Side-chain recognition between a minibinder and phosphoglycerate mutase

The target was phosphoglycerate mutase from an Acidimicrobiia bacterium.

Target sequence: MPRLFFVRHAPTPETGSILTGRTPGVGLAEAGKTSARYAAAQFASGKFAALYTSPVQRCRETAAELASVIDLKPRVMKAFEEVDYGDWAGRKLKDLNRLKAWRHLYSAPSRVRFPNGESLAEAQSRAIAGCETIASVHKRGEHVIVVTHADVIKSVVSHYLGAPQDLFQRISVTPTSITVLDLPRNGHPTIQAVNVRSDIEGWLK

Starting minibinder sequence: PSEMEKLIEKHKKELEKLLEIDFVDAIERYFKLALEALAKAKNKKDFRLIFEFEDWFKEEFERKAGPDESFYLFFLYGMG

Here is the predicted structure of the unmutated complex.
Amino acid sequence: MPRLFFVRHAPTPETGSILTGRTPGVGLAEAGKTSARYAAAQFASGKFAALYTSPVQRCRETAAELASVIDLKPRVMKAFEEVDYGDWAGRKLKDLNRLKAWRHLYSAPSRVRFPNGESLAEAQSRAIAGCETIASVHKRGEHVIVVTHADVIKSVVSHYLGAPQDLFQRISVTPTSITVLDLPRNGHPTIQAVNVRSDIEGWLK
Amino acid sequence: PSEMEKLIEKHKKELEKLLEIDFVDAIERYFKLALEALAKAKNKKDFRLIFEFEDWFKEEFERKAGPDESFYLFFLYGMG
């Protein structure tokens, strides 16, 4: 069964202020590059079959730090792209906080479609299809890394735990954190760790 | 105390004042202060202190704002 290490991208200058979404031209903050290098160093003793990344710049930049440590070329998987927040992308979080529609995102995520974007249900479905593709092409004992976004990781974890999507916000995923999923081709998946920020060596063996 | 410990203590004092005024301003300021600390991190201990700073802020925020508003705002600001 492959073991999947999900890495949330490192911080950007917009972290904590703007819902960046898929907005082009936003890379890692200088502090984000530092945290990406720290996270990448934790993988140094492991052996990996593949490094996958969301196509979004902040994920590609985070994946580049990993690539230099594990000597693999990142491969883009659109299945793990950021949620398409549609008309809300690029807006200040403070301004979005004033919208009644934004509060519905908190209370019933599974029923939310972003205007001119996608639904959270659609984003979860494509992320799961990406996970199943990885399970089908990787052998027992292989480890892979997937660099992606908080809402994508939360959606993956909630699905494989059997938690309703409406509860996916109960899962914490911080920048550069590592979430570990065993995804056997046959049998049951196992969430081995969620939102770990250090000391991952035990999962690399 | 180390330079990182001094910096975080200064940041905690600033955030304690903001939490008495406006929760949205406090959480946005927290993210900027966390980035400042992260930019100055030099070793494993510094990263541990930054992670502990985050835990402190979440706990302090929840204590002041209550669990429902705290959960909502950290959801909002943790998106993406």

Nothing was tested at the bench: the structures and all changes in binding were a model's predictions.

The first variant changed L to N at position 76, in the binder's fourth helix, where leucine lay against the target's N97 and W102. The mutation was predicted to weaken binding, and the starting design remained the running best. Asparagine formed a hydrogen bond to W102, while the binder's M79 lost contact with target L105. The polar bond probably did not repay the loss of nonpolar packing against the tryptophan ring.

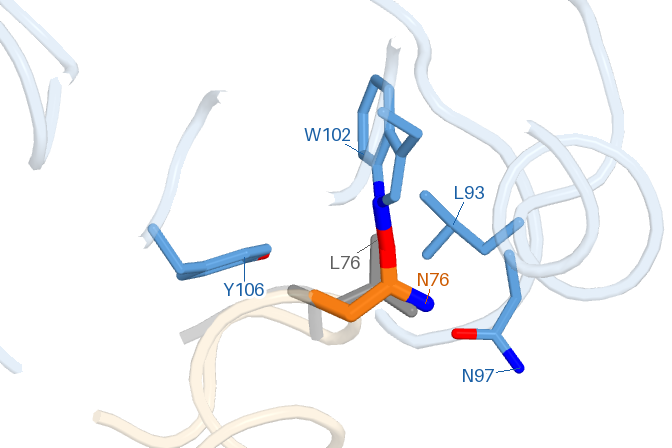
L to N at position 76, with the old side chain in gray, the new one in orange, and target L93, N97, W102 and Y106 in blue. The close-ups each come from a single predicted structure, whose polar contacts are dashed; the text goes by what most predictions agree on, which may be fewer bonds.

The next variant combined L to H at position 38 with F to Q at position 51. In the second helix, L38 had rested on target A31 and S35; in the third, F51 had lain against target R197. The pair gave a predicted loss and was dropped. Histidine only grazed A31 and S35, while glutamine kept R197 and reached target G202. Giving up hydrophobic surface may have been costly, but the two mutations' effects could not be separated.

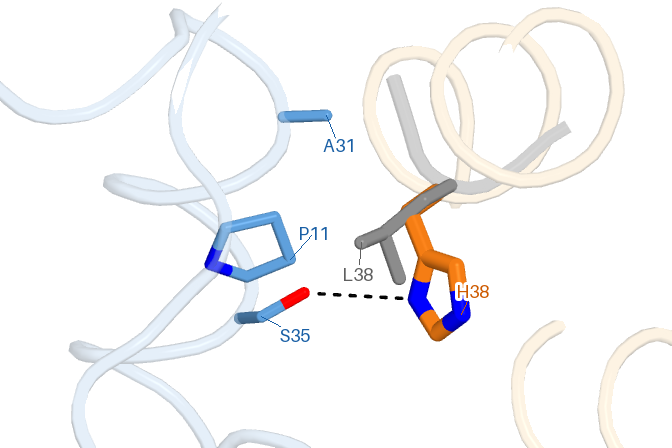
L to H at position 38, beside target P11, A31 and S35.

G to Y at position 80 altered the binder's terminal residue, whose backbone had been hydrogen-bonded to target H9. This variant was a poorer predicted binder, so glycine stayed. The backbone now bonded to target K154, and the binder's neighboring M79 came away from target Y85, W102 and L105. The bulky ring seemed to have displaced the tail from a site that glycine could fit.

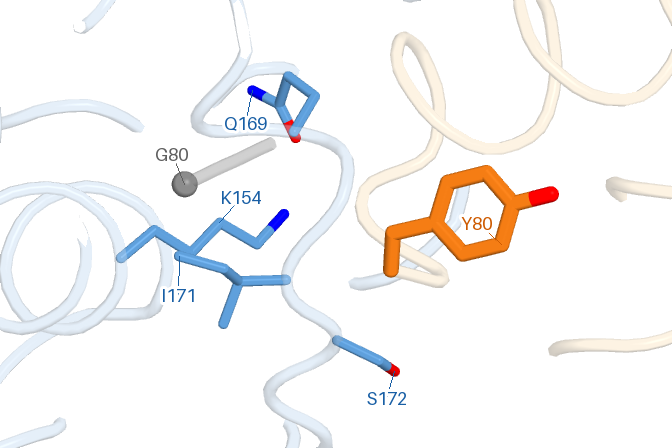
G to Y at position 80, with the earlier binder overlaid on the new pose near target K154, Q169, I171 and S172.

In the second helix, V to L at position 24 enlarged a side chain that touched target K94. Binding was predicted to weaken, and valine was retained. Leucine reached target N97 as well as K94, but the binder lost contacts elsewhere, including the hydrogen bond from its G80 to target H9. The added reach may have shifted the binder at the expense of its tail.

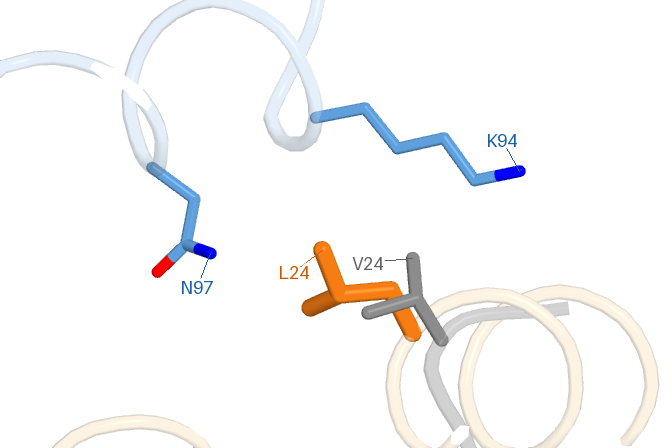
V to L at position 24, next to target K94 and N97.

L to V at position 38 shortened the side chain that rested on target A31 and S35. The predicted loss was large, and the mutation was set aside. Valine kept A31 but no longer reached S35. Its branch close to the backbone also suits a helix less well than leucine's shape, which may have added to the penalty.

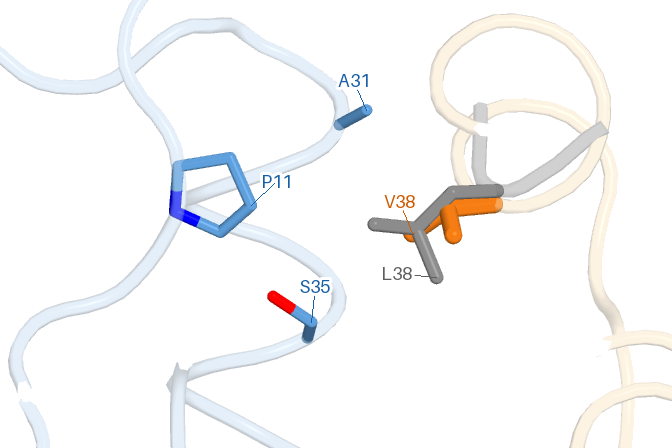
L to V at position 38, with target P11, A31 and S35.

E to W at position 28 replaced a second-helix glutamate that formed a salt bridge with target K94. The result was a much poorer predicted binder, and the running best stood. The variant could not be placed reliably on the target, leaving its contacts unknown. Exchanging a complementary charge for a bulky ring beside the lysine was a plausible cause.

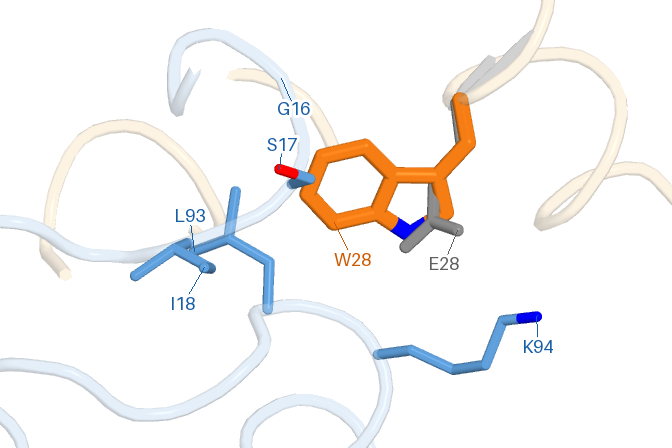
E to W at position 28, overlaid on the earlier design's pose near target G16, S17, I18, L93 and K94.

L to K at position 38 put a charged residue in place of the leucine that met target A31 and S35. This mutation was predicted to strengthen binding, and the variant became the running best. Lysine only brushed target A31, T34 and S35, but the binder's third helix gained contacts: K44 met target Y38, R48 formed a salt bridge with target D199, and the backbone of F51 bonded to target R197. A flexible, helix-friendly side chain may have let the binder settle in a way that leucine, valine and histidine did not.

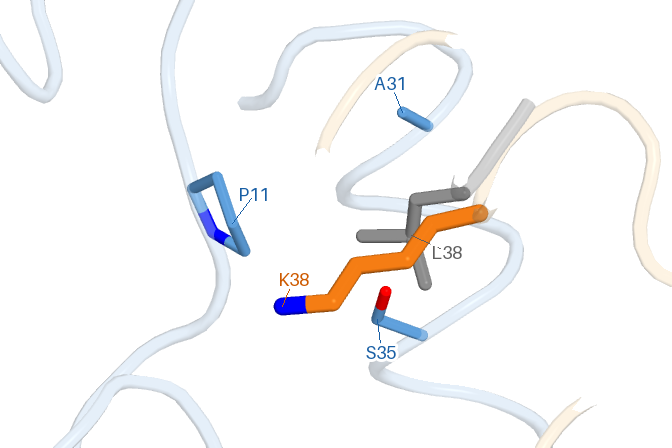
L to K at position 38, alongside target P11, A31 and S35.

With K38 in place, a variant paired F to H at position 75 with Y to Q at position 77, both in the fourth helix. F75 had contacted target Y106 and Q169, and Y77 had covered target G16 and L93. Predicted binding fell sharply, and neither mutation was kept. Histidine formed hydrogen bonds to Q169 but left Y106, while glutamine gave up G16 and L93 and bonded through its backbone to target R8. Taken together, the new bonds appeared a poor exchange for aromatic packing.

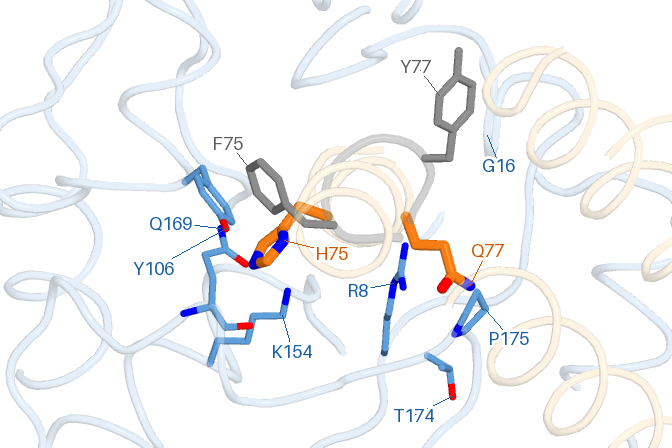
F to H at position 75 and Y to Q at position 77, among target residues including R8, G16, Y106 and Q169.

A to D at position 39 came together with M to Y at position 79. The second-helix alanine had touched target A31, and the methionine in the tail had nestled among target L19, Y85 and W102. The pair was predicted to weaken binding greatly and was discarded. No dependable arrangement of the complex emerged. A charge against the target's alanine, a rigid ring in the methionine's niche, or both could have been responsible.

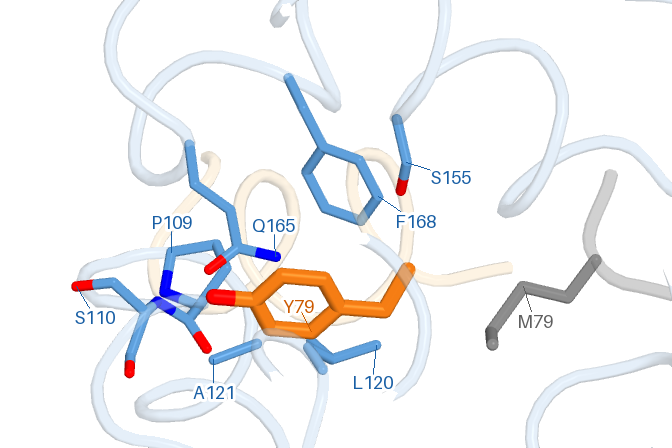
M to Y at position 79, overlaid on the earlier design's pose, with target residues including P109, L120, Q165 and F168.

Another variant joined D to E at position 55 with E to Y at position 69. In the third helix, D55 had formed a salt bridge with target R197; in the fourth, E69 had no consistent partner on the target. A large predicted loss left the running best unchanged. The binder's placement became uncertain, so contacts could not explain the result or assign it to either mutation.

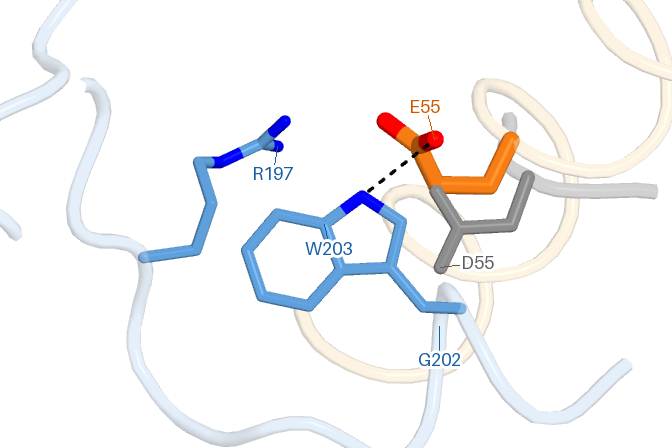
D to E at position 55, near target R197, G202 and W203.

D to Y at position 55 was then combined with L to M at position 76. The aspartate had paired with target R197, and the leucine had fitted against target L93, N97 and W102. This was a far poorer predicted binder and was not carried forward. Its position on the target was unresolved. Tyrosine could not supply the salt bridge, although altered packing at position 76 may also have mattered.

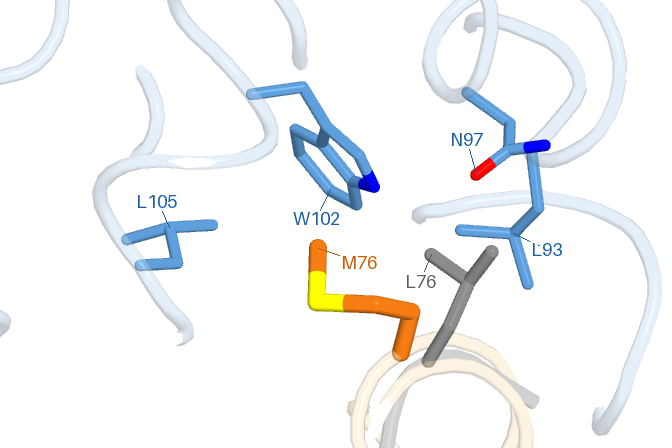
L to M at position 76, with target L93, N97, W102 and L105.

Y to K at position 72 replaced a fourth-helix tyrosine that lay against target N97, W102 and Y106 and was hydrogen-bonded to N97. The mutation brought a predicted gain and joined K38 in the running best. Lysine kept W102 and Y106 but released N97, and the binder's E28 gained packing against target K94. Lysine can lay its hydrocarbon chain along aromatic rings and attract their faces with its charge, which may explain why it suited this site.

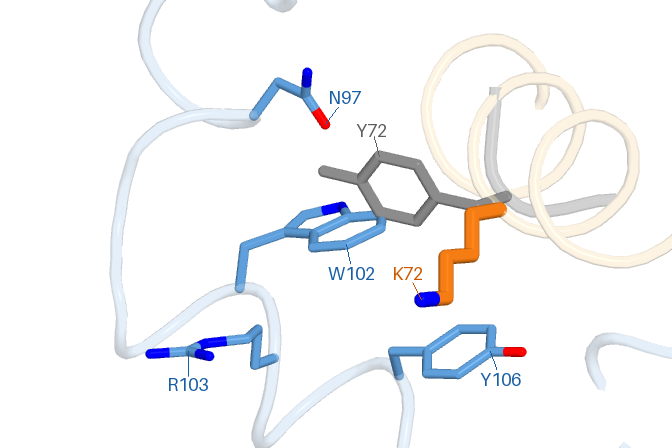
Y to K at position 72, beside target N97, W102, R103 and Y106.

Y to T at position 77 changed only the residue that covered target G16 and L93. Binding was predicted to weaken severely, so tyrosine stayed. The model found no trustworthy fit for the variant. Threonine was probably too short to cover the same surface, and a need for the broad ring would also agree with the earlier variant carrying glutamine here.

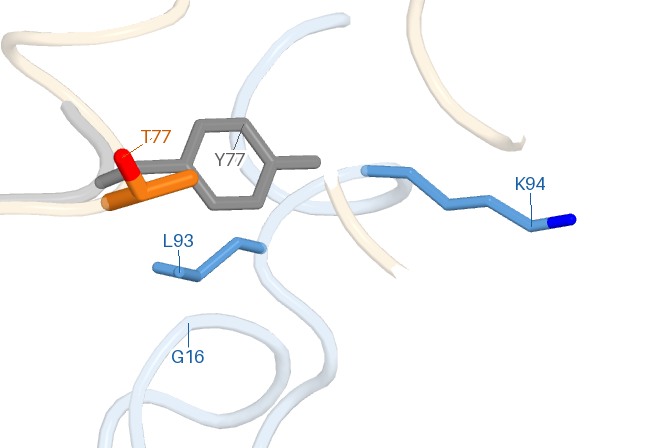
Y to T at position 77, with target G16, L93 and K94.

F to E at position 51 replaced a residue whose ring lay against target Y38 and R197 and whose backbone bonded to R197. The variant was a poorer predicted binder and was dropped. Glutamate still touched R197, but formed no salt bridge and lost both the backbone bond and the Y38 contact. Even beside an arginine, this position seemed to prefer an aromatic face, in keeping with the variant that had placed glutamine there.

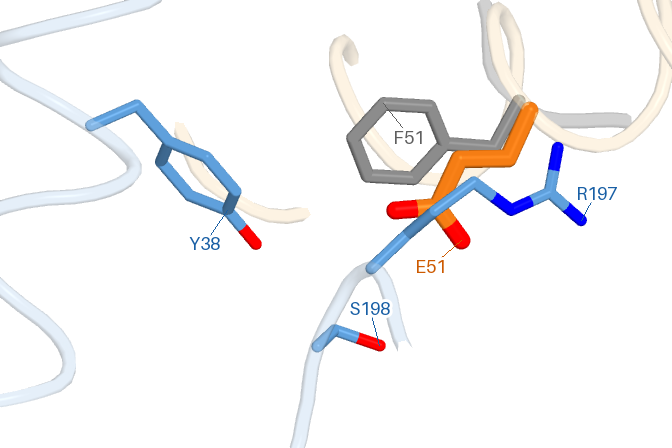
F to E at position 51, next to target Y38, R197 and S198.

In the fourth helix, L to Y at position 73 altered a residue that only skimmed target N97. The predicted loss was large, and leucine was retained. Tyrosine found no lasting partner on the target, and the binder's E28 lost its packing against target K94. These small changes did not explain the size of the effect.

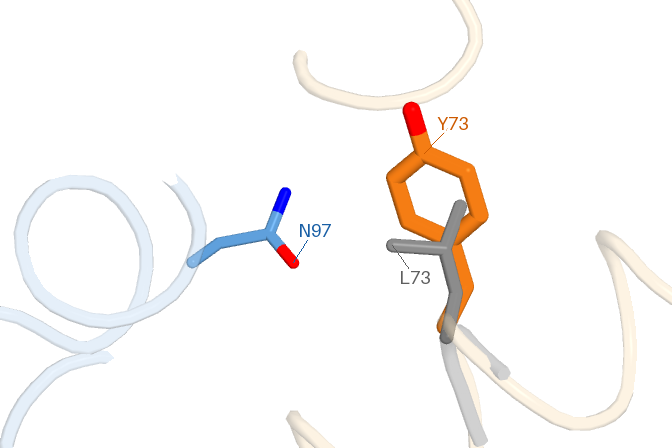
L to Y at position 73, near target N97.

K to A at position 44 was paired with R to H at position 48, both in the third helix. K44 had leaned on target Y38, while R48 by then made only glancing contact with target D199. Together they were predicted to strengthen binding, and both entered the running best. Alanine scarcely reached Y38, but histidine formed a hydrogen bond to it. A compact polar partner may have suited that tyrosine, though neither mutation was tried alone.

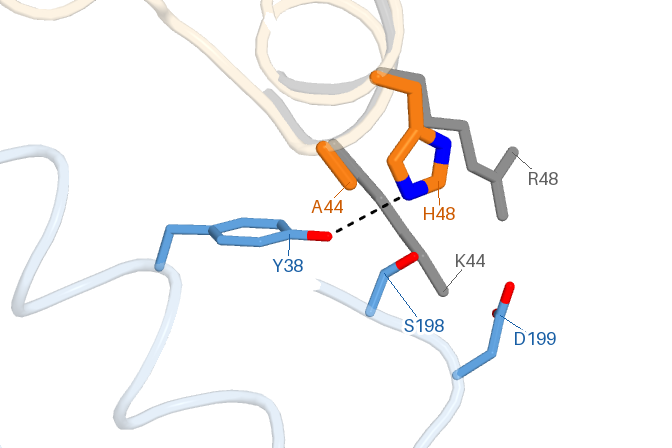
R to H at position 48 and K to A at position 44, with target Y38, S198 and D199.

That variant was the best overall, a far better predicted binder than the start, with a confidently modelled interface. It carried L to K at position 38, K to A at position 44, R to H at position 48 and Y to K at position 72.

Final minibinder sequence: PSEMEKLIEKHKKELEKLLEIDFVDAIERYFKLALEAKAKAKNAKDFHLIFEFEDWFKEEFERKAGPDESFKLFFLYGMG

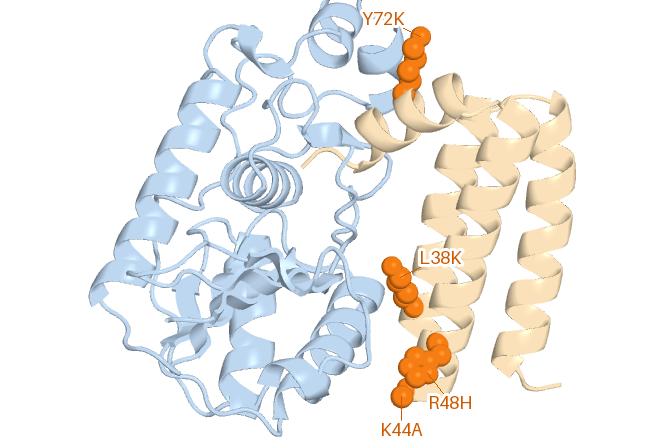
The whole final complex, with the target in pale blue, the binder in pale orange, and side chains that differ from the start as orange spheres.

Against this target, the predictions favored a largely hydrophobic face on the binder's fourth helix and tail. Its F71 and F75 lay against target Y106 and Q169, its L76 against target L93, N97 and W102, and its Y77 over target G16 and L93. The tail's M79 fitted among target L19, Y85 and L105, with a small G80 offering its backbone to target H9 and Y85. Position 72 was the exception, preferring lysine to tyrosine beside target Y106.

Elsewhere, the favored binder met each of two basic target residues with both acids and nonpolar surface: its V24, D25 and E28 around target K94, and its F51, E54 and D55 around target R197. Along the target helix bearing A31 and Y38, it placed a flexible K38, a small A39, an aromatic F47, and H48 in combination with A44. The predictions disfavored added bulk at binder positions 24, 28, 73 and 80, valine at 38, and smaller or more polar replacements at 51, 76 and 77, even where these brought a new hydrogen bond.